The target is a DUF1018 domain-containing protein from Flavobacteriales, possibly a single domain of it: MKHSAQLHKKLYSLYKEKGLTDDRRELVLNFTDGRTNNSSELSTNEIISFISLLAGEKPKKKSPELNVKKLFHLCHLYGWKKFDAEKNKNVVDTEHLNEWLIKYGKYHKQLNDHTQQEINKVTVQFEMVVNKLLKAI

The starting design was a 63-residue minibinder: MTRFERELRALSDDELFAAKNDVIFQFMLAERQGRRAEARRLERMLDPMSEEVKRVNRARRAQ

The site lay toward the target's C-terminus. Its helices presented the aromatic Y78, W100 and Y104, the aliphatic V129, L133 and A136, and the polar Q125 and K132, while a loop carried K106, Y107 and H108. The binder met this surface with its second and third helices. All structures and binding outcomes here came from a predictive model, and none was measured. Each mutant was compared with the parent, meaning the best design up to that point.

The first edit was F25->N, in the binder's second helix, where the phenylalanine had lain against the target's K132, L133 and A136. In this model, it appeared to leave the binder far worse at binding the target. The mutant could not be placed with confidence. A short, polar amide is probably a poor cover for a largely nonpolar patch.

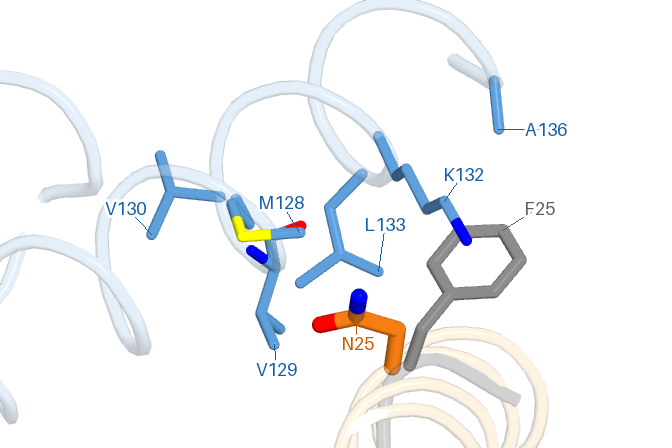
F25->N overlaid on the parent's pose near target K132, L133 and A136, with the old side chain gray, the new one orange and the target's residues blue. The close-ups each come from a single predicted structure, whose polar contacts are dashed; the text goes by what most predictions agree on, which may be fewer bonds.

F25->L replaced the same ring with a branched hydrocarbon. The predicted association deteriorated sharply, and again no reliable pose emerged. Hydrophobicity alone was evidently not enough, which suggested that the patch needed the reach or flat face of the ring.

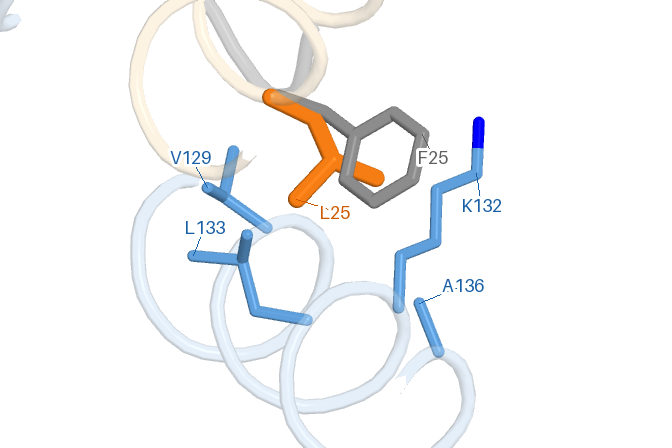
F25->L overlaid on the parent's pose near target K132, L133 and A136.

E43->L, in the third helix, removed a glutamate that had hydrogen-bonded to the target's Y104. On this prediction, the edit would make binding much weaker. The model settled on no clear arrangement of the two chains. Leucine cannot accept a hydrogen bond, but the cost could equally have come from putting a greasy side chain in a polar setting.

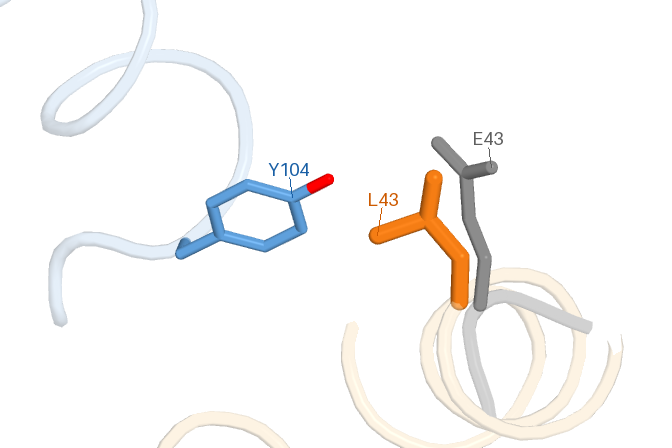
E43->L overlaid on the parent's pose beside target Y104.

Q26->E changed a second-helix residue that had no consistent contact with the target. The modelled binder held the target more firmly, and this mutant became the parent. E26 stayed off the interface too, so the contacts did not explain the gain, though added negative charge might suit a lysine-rich target. The hydrogen bond from the binder's E43 to Y104 disappeared, implying that this bond was itself dispensable.

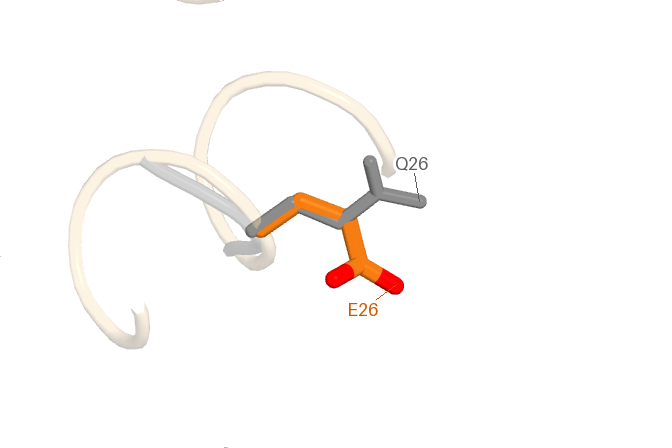
Q26->E, with no target residue close enough to be drawn.

N57->Y altered a third-helix asparagine that had hydrogen-bonded to the backbone of the target's K106. In the model, this left the binder worse at binding, and the edit was dropped. The tyrosine rested against K106 and Y107. Elsewhere, the binder's E43 regained its bond to Y104, and its R60 no longer sat near the like charge of K106. Those apparent benefits probably failed to repay the loss of a well-placed backbone hydrogen bond.

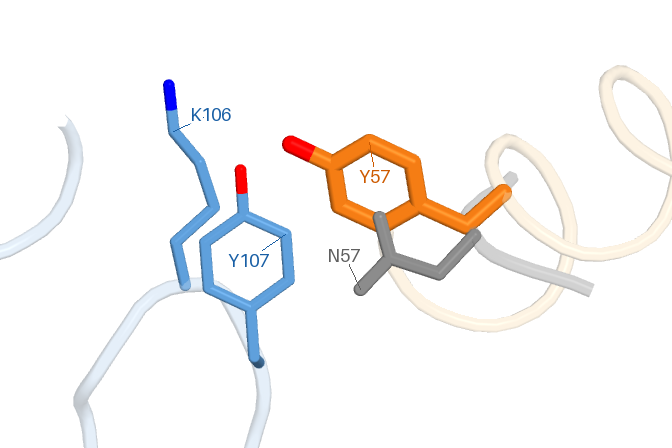
N57->Y beside target K106 and Y107.

I24->T targeted a second-helix isoleucine that sat against the target's Y104 and V129 in the parent. With this edit, the computed association seemed to deteriorate greatly. Threonine still reached Y104 but not V129, and the binder's K20 lost its hydrogen bond to H108. The smaller, more polar side chain likely left a hydrophobic space underfilled.

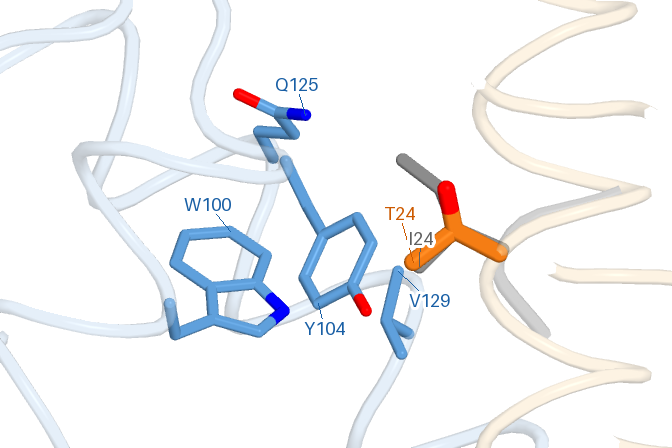
I24->T among target W100, Y104, Q125 and V129.

S50->A took the hydroxyl from a third-helix serine that had only grazed the target's K103 and H108. The prediction was for stronger binding, and the edit joined Q26->E in the parent. Alanine merely brushed H108, so no new contact accounted for the improvement. It favors helices more than serine does and may have steadied this one while remaining small.

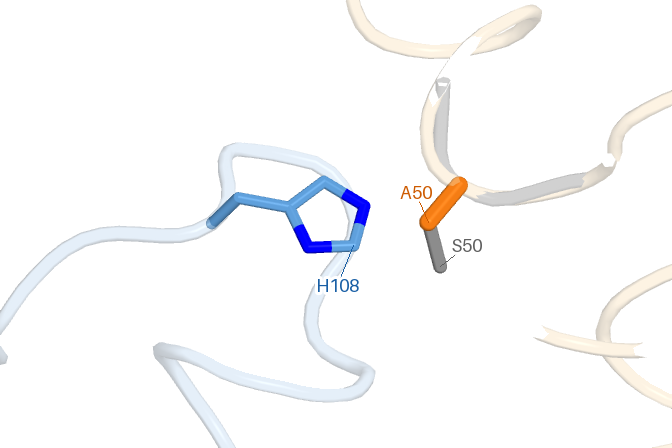
S50->A near target H108, with the old binder overlaid on the new pose.

K20->R exchanged one positive side chain for another in the second helix. The lysine had hydrogen-bonded to the target's H108 and to the backbone of Y104. The mutant was predicted to hold the target far less firmly, and its position on the target was uncertain. Since the charge was preserved, geometry was the likelier problem: arginine's broad guanidinium group may not fit where a compact amine served both partners.

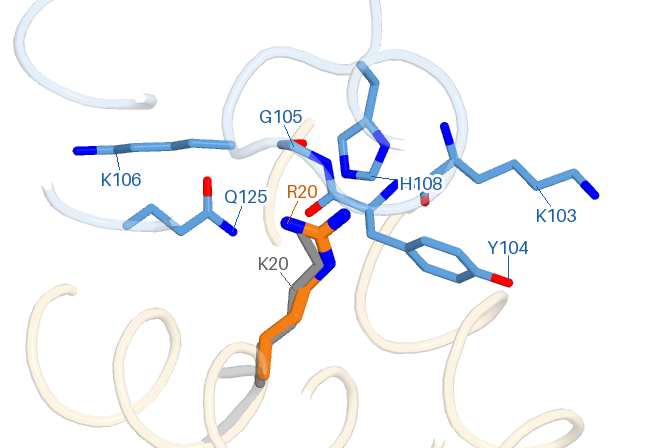
K20->R overlaid on the parent's pose near target Y104, K106 and H108.

F27->V shortened a second-helix residue whose ring had rested on the target's Y104. The modelled binder appeared much worse at binding. Valine scarcely reached the tyrosine, and the binder also lost the bond from K20 to H108 and the contact of L29 with A136. Losses so far apart suggested that the ring helped seat the whole helix, although valine's poor helix propensity may have contributed.

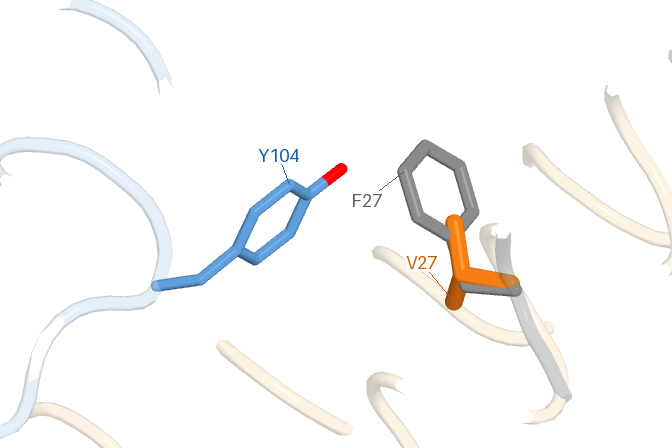
F27->V beside target Y104.

L29->I swapped in an isomer for the second-helix leucine that touched the target's L133 and A136. The association deteriorated severely in the prediction, which gave no dependable pose. With size and hydrophobicity unchanged, shape was the probable cause. Isoleucine branches next to the backbone, where it can crowd a helix and present a different surface to its neighbors.

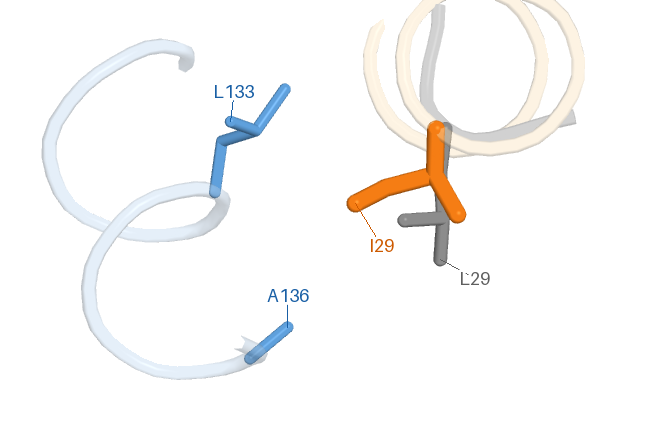
L29->I beside target L133 and A136.

L46->K put a charge in place of a third-helix leucine that leaned on the target's Y104. On this prediction, binding would be far weaker. No convincing complex was found. The binder's I24, F27 and L46 had together given that tyrosine a nonpolar surround, where an amine would probably be costly to shield from water.

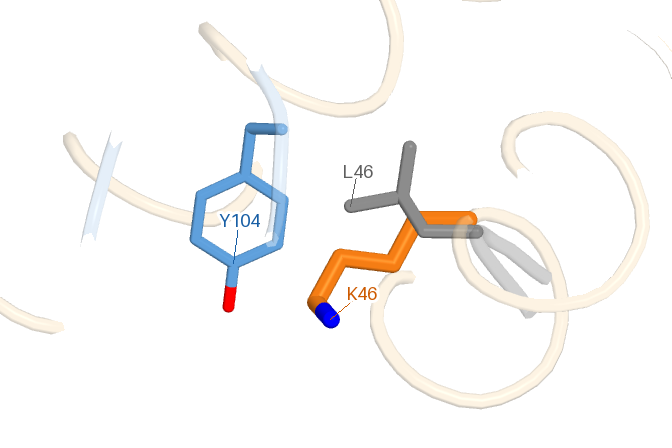
L46->K overlaid on the parent's pose beside target Y104.

F25->L came up again, now on the parent carrying Q26->E and S50->A, with the ring still covering the target's K132, L133 and A136. The modelled binder held the target much less firmly, and its placement was once more unresolved. The same result on two backgrounds strengthened the inference that this position needed the aromatic ring.

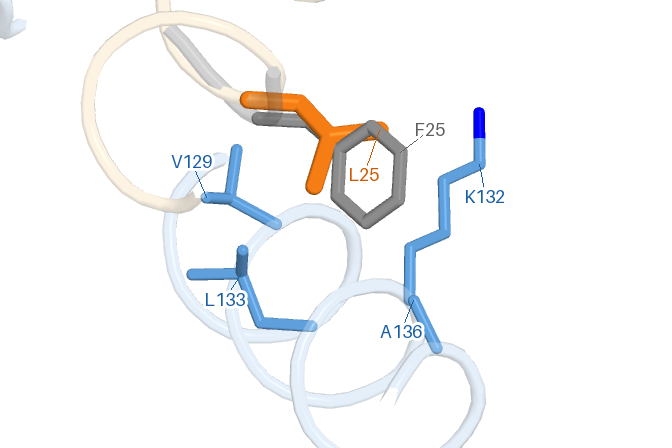
F25->L near target V129, K132, L133 and A136.

K20->Q offered a neutral amide in place of the lysine bonded to the target's H108 and Y104 backbone. In this model, it left the binder worse at binding, though the loss was smaller than with arginine. Glutamine made only glancing contact with Y104, H108 and Q125, and the binder's R32 came away from I137. Both substitutions were consistent with a need for lysine's particular length and compact tip.

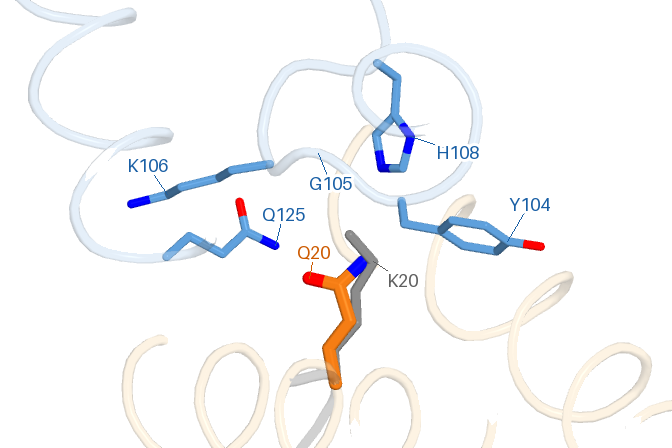
K20->Q near target Y104, H108 and Q125.

F17->Q replaced a phenylalanine early in the second helix that had lain along the target's K106. The predicted association fell off steeply, and the model could not locate the binder with any certainty. Lysine has a long hydrocarbon stem beneath its charge, and an aromatic face probably covered that stem better than a flexible amide could.

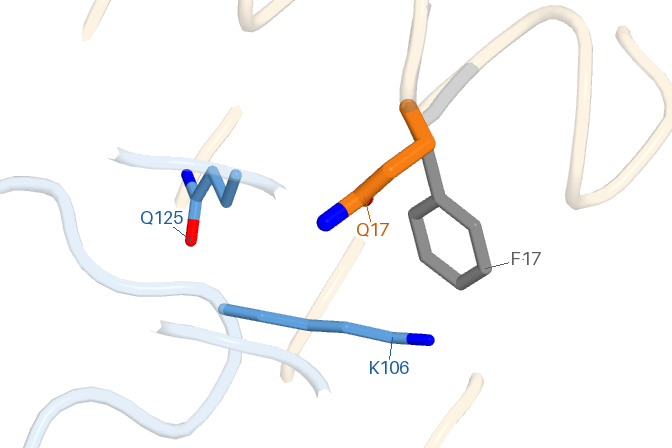
F17->Q overlaid on the parent's pose near target K106 and Q125.

V53->T exchanged a methyl for a hydroxyl on a third-helix valine that had been in faint contact with the target's K106 and H108. The prediction was for much stronger binding, and this mutant became the parent. Threonine settled against both loop residues. The binder's F17 also reached K121 and Q125, and its R60 was no longer close to the positive charge of K106. A side chain of similar shape but greater polarity may have suited this polar loop and allowed closer seating, although no new hydrogen bond was identified.

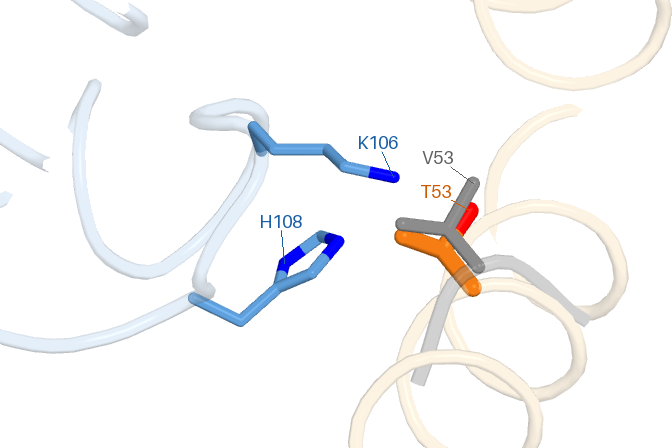
V53->T beside target K106 and H108.

A50->I enlarged the third-helix alanine, which in this parent just skimmed the target's K103 and H108. The mutant was computed to hold the target far less firmly. Isoleucine did press against Y104 and H108, but the binder's T53 lost K106 and its F17 lost K121. The extra bulk probably acted as a wedge, buying local contact at the expense of the fit nearby.

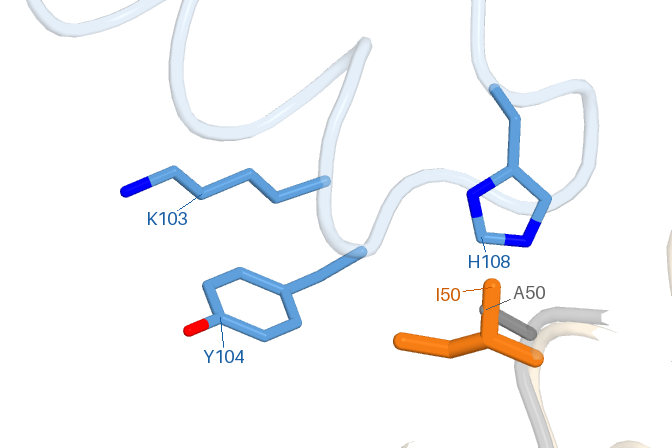
A50->I near target K103, Y104 and H108.

N21->F placed a ring where a second-helix asparagine had both touched and hydrogen-bonded to the target's Q125. In the model, this left the binder far worse at binding, with no trustworthy pose. Phenylalanine could not reproduce the pairing of the two amides and may also have been too large for the space.

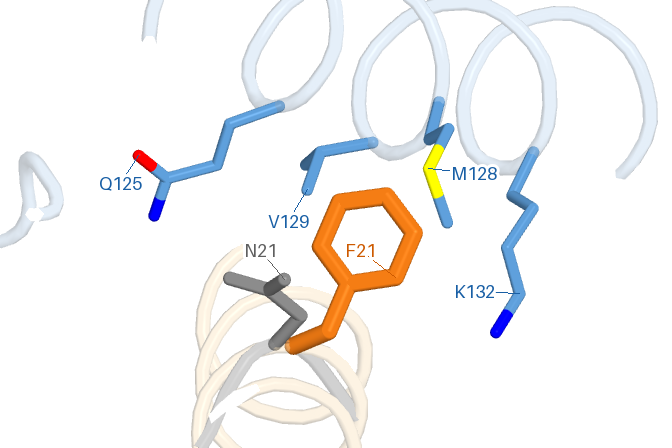
N21->F overlaid on the parent's pose near target Q125, M128, V129 and K132.

The best design carried Q26->E, S50->A and V53->T, had a confidently modelled interface, and was predicted to bind far better than the start: MTRFERELRALSDDELFAAKNDVIFEFMLAERQGRRAEARRLERMLDPMAEETKRVNRARRAQ

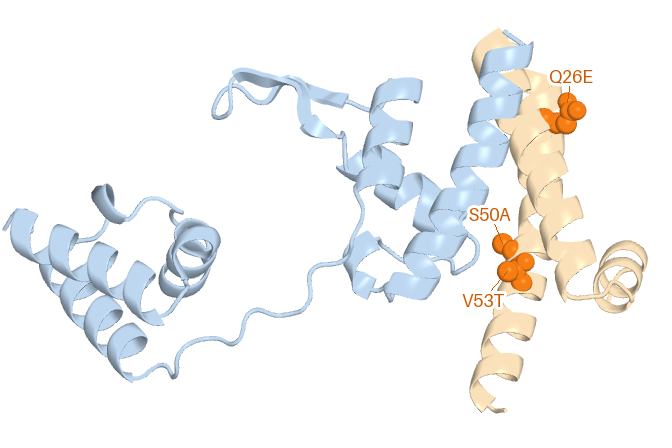
The whole final complex, with the target pale blue, the binder pale orange and the side chains that differ from the start as orange spheres.

For this target, the predictions favored a closely fitted hydrophobic face on the binder's second helix. That meant an aromatic F25 over the target's K132, L133 and A136, with leucine at binder position 29 beside it. The target's Y104 was best enclosed by the binder's I24, F27 and L46, and the ring of F17 lay against the target's K106, K121 and Q125. The binder's M28 touched Y78, W100, V129 and L133, its R32 touched Y78, and its D22 formed a salt bridge with K132, but the importance of these positions went untested.

The favored polar contacts were specific: binder K20 to the target's H108 and Y104 backbone, N21 to Q125, and N57 to the K106 backbone. Facing the target's loop, the model preferred a small alanine at binder position 50 and a modestly polar threonine at 53. It also preferred glutamate at 26, away from the interface.

The predictions argued against shrinking the hydrophobic anchors or making them polar, trading hydrogen-bonding side chains for rings, putting leucine at 43, and adding bulk at 50. Even the conservative K20->R and L29->I carried large predicted costs. Every computed gain came from a subtle edit to a residue that had been making little or no contact with the target.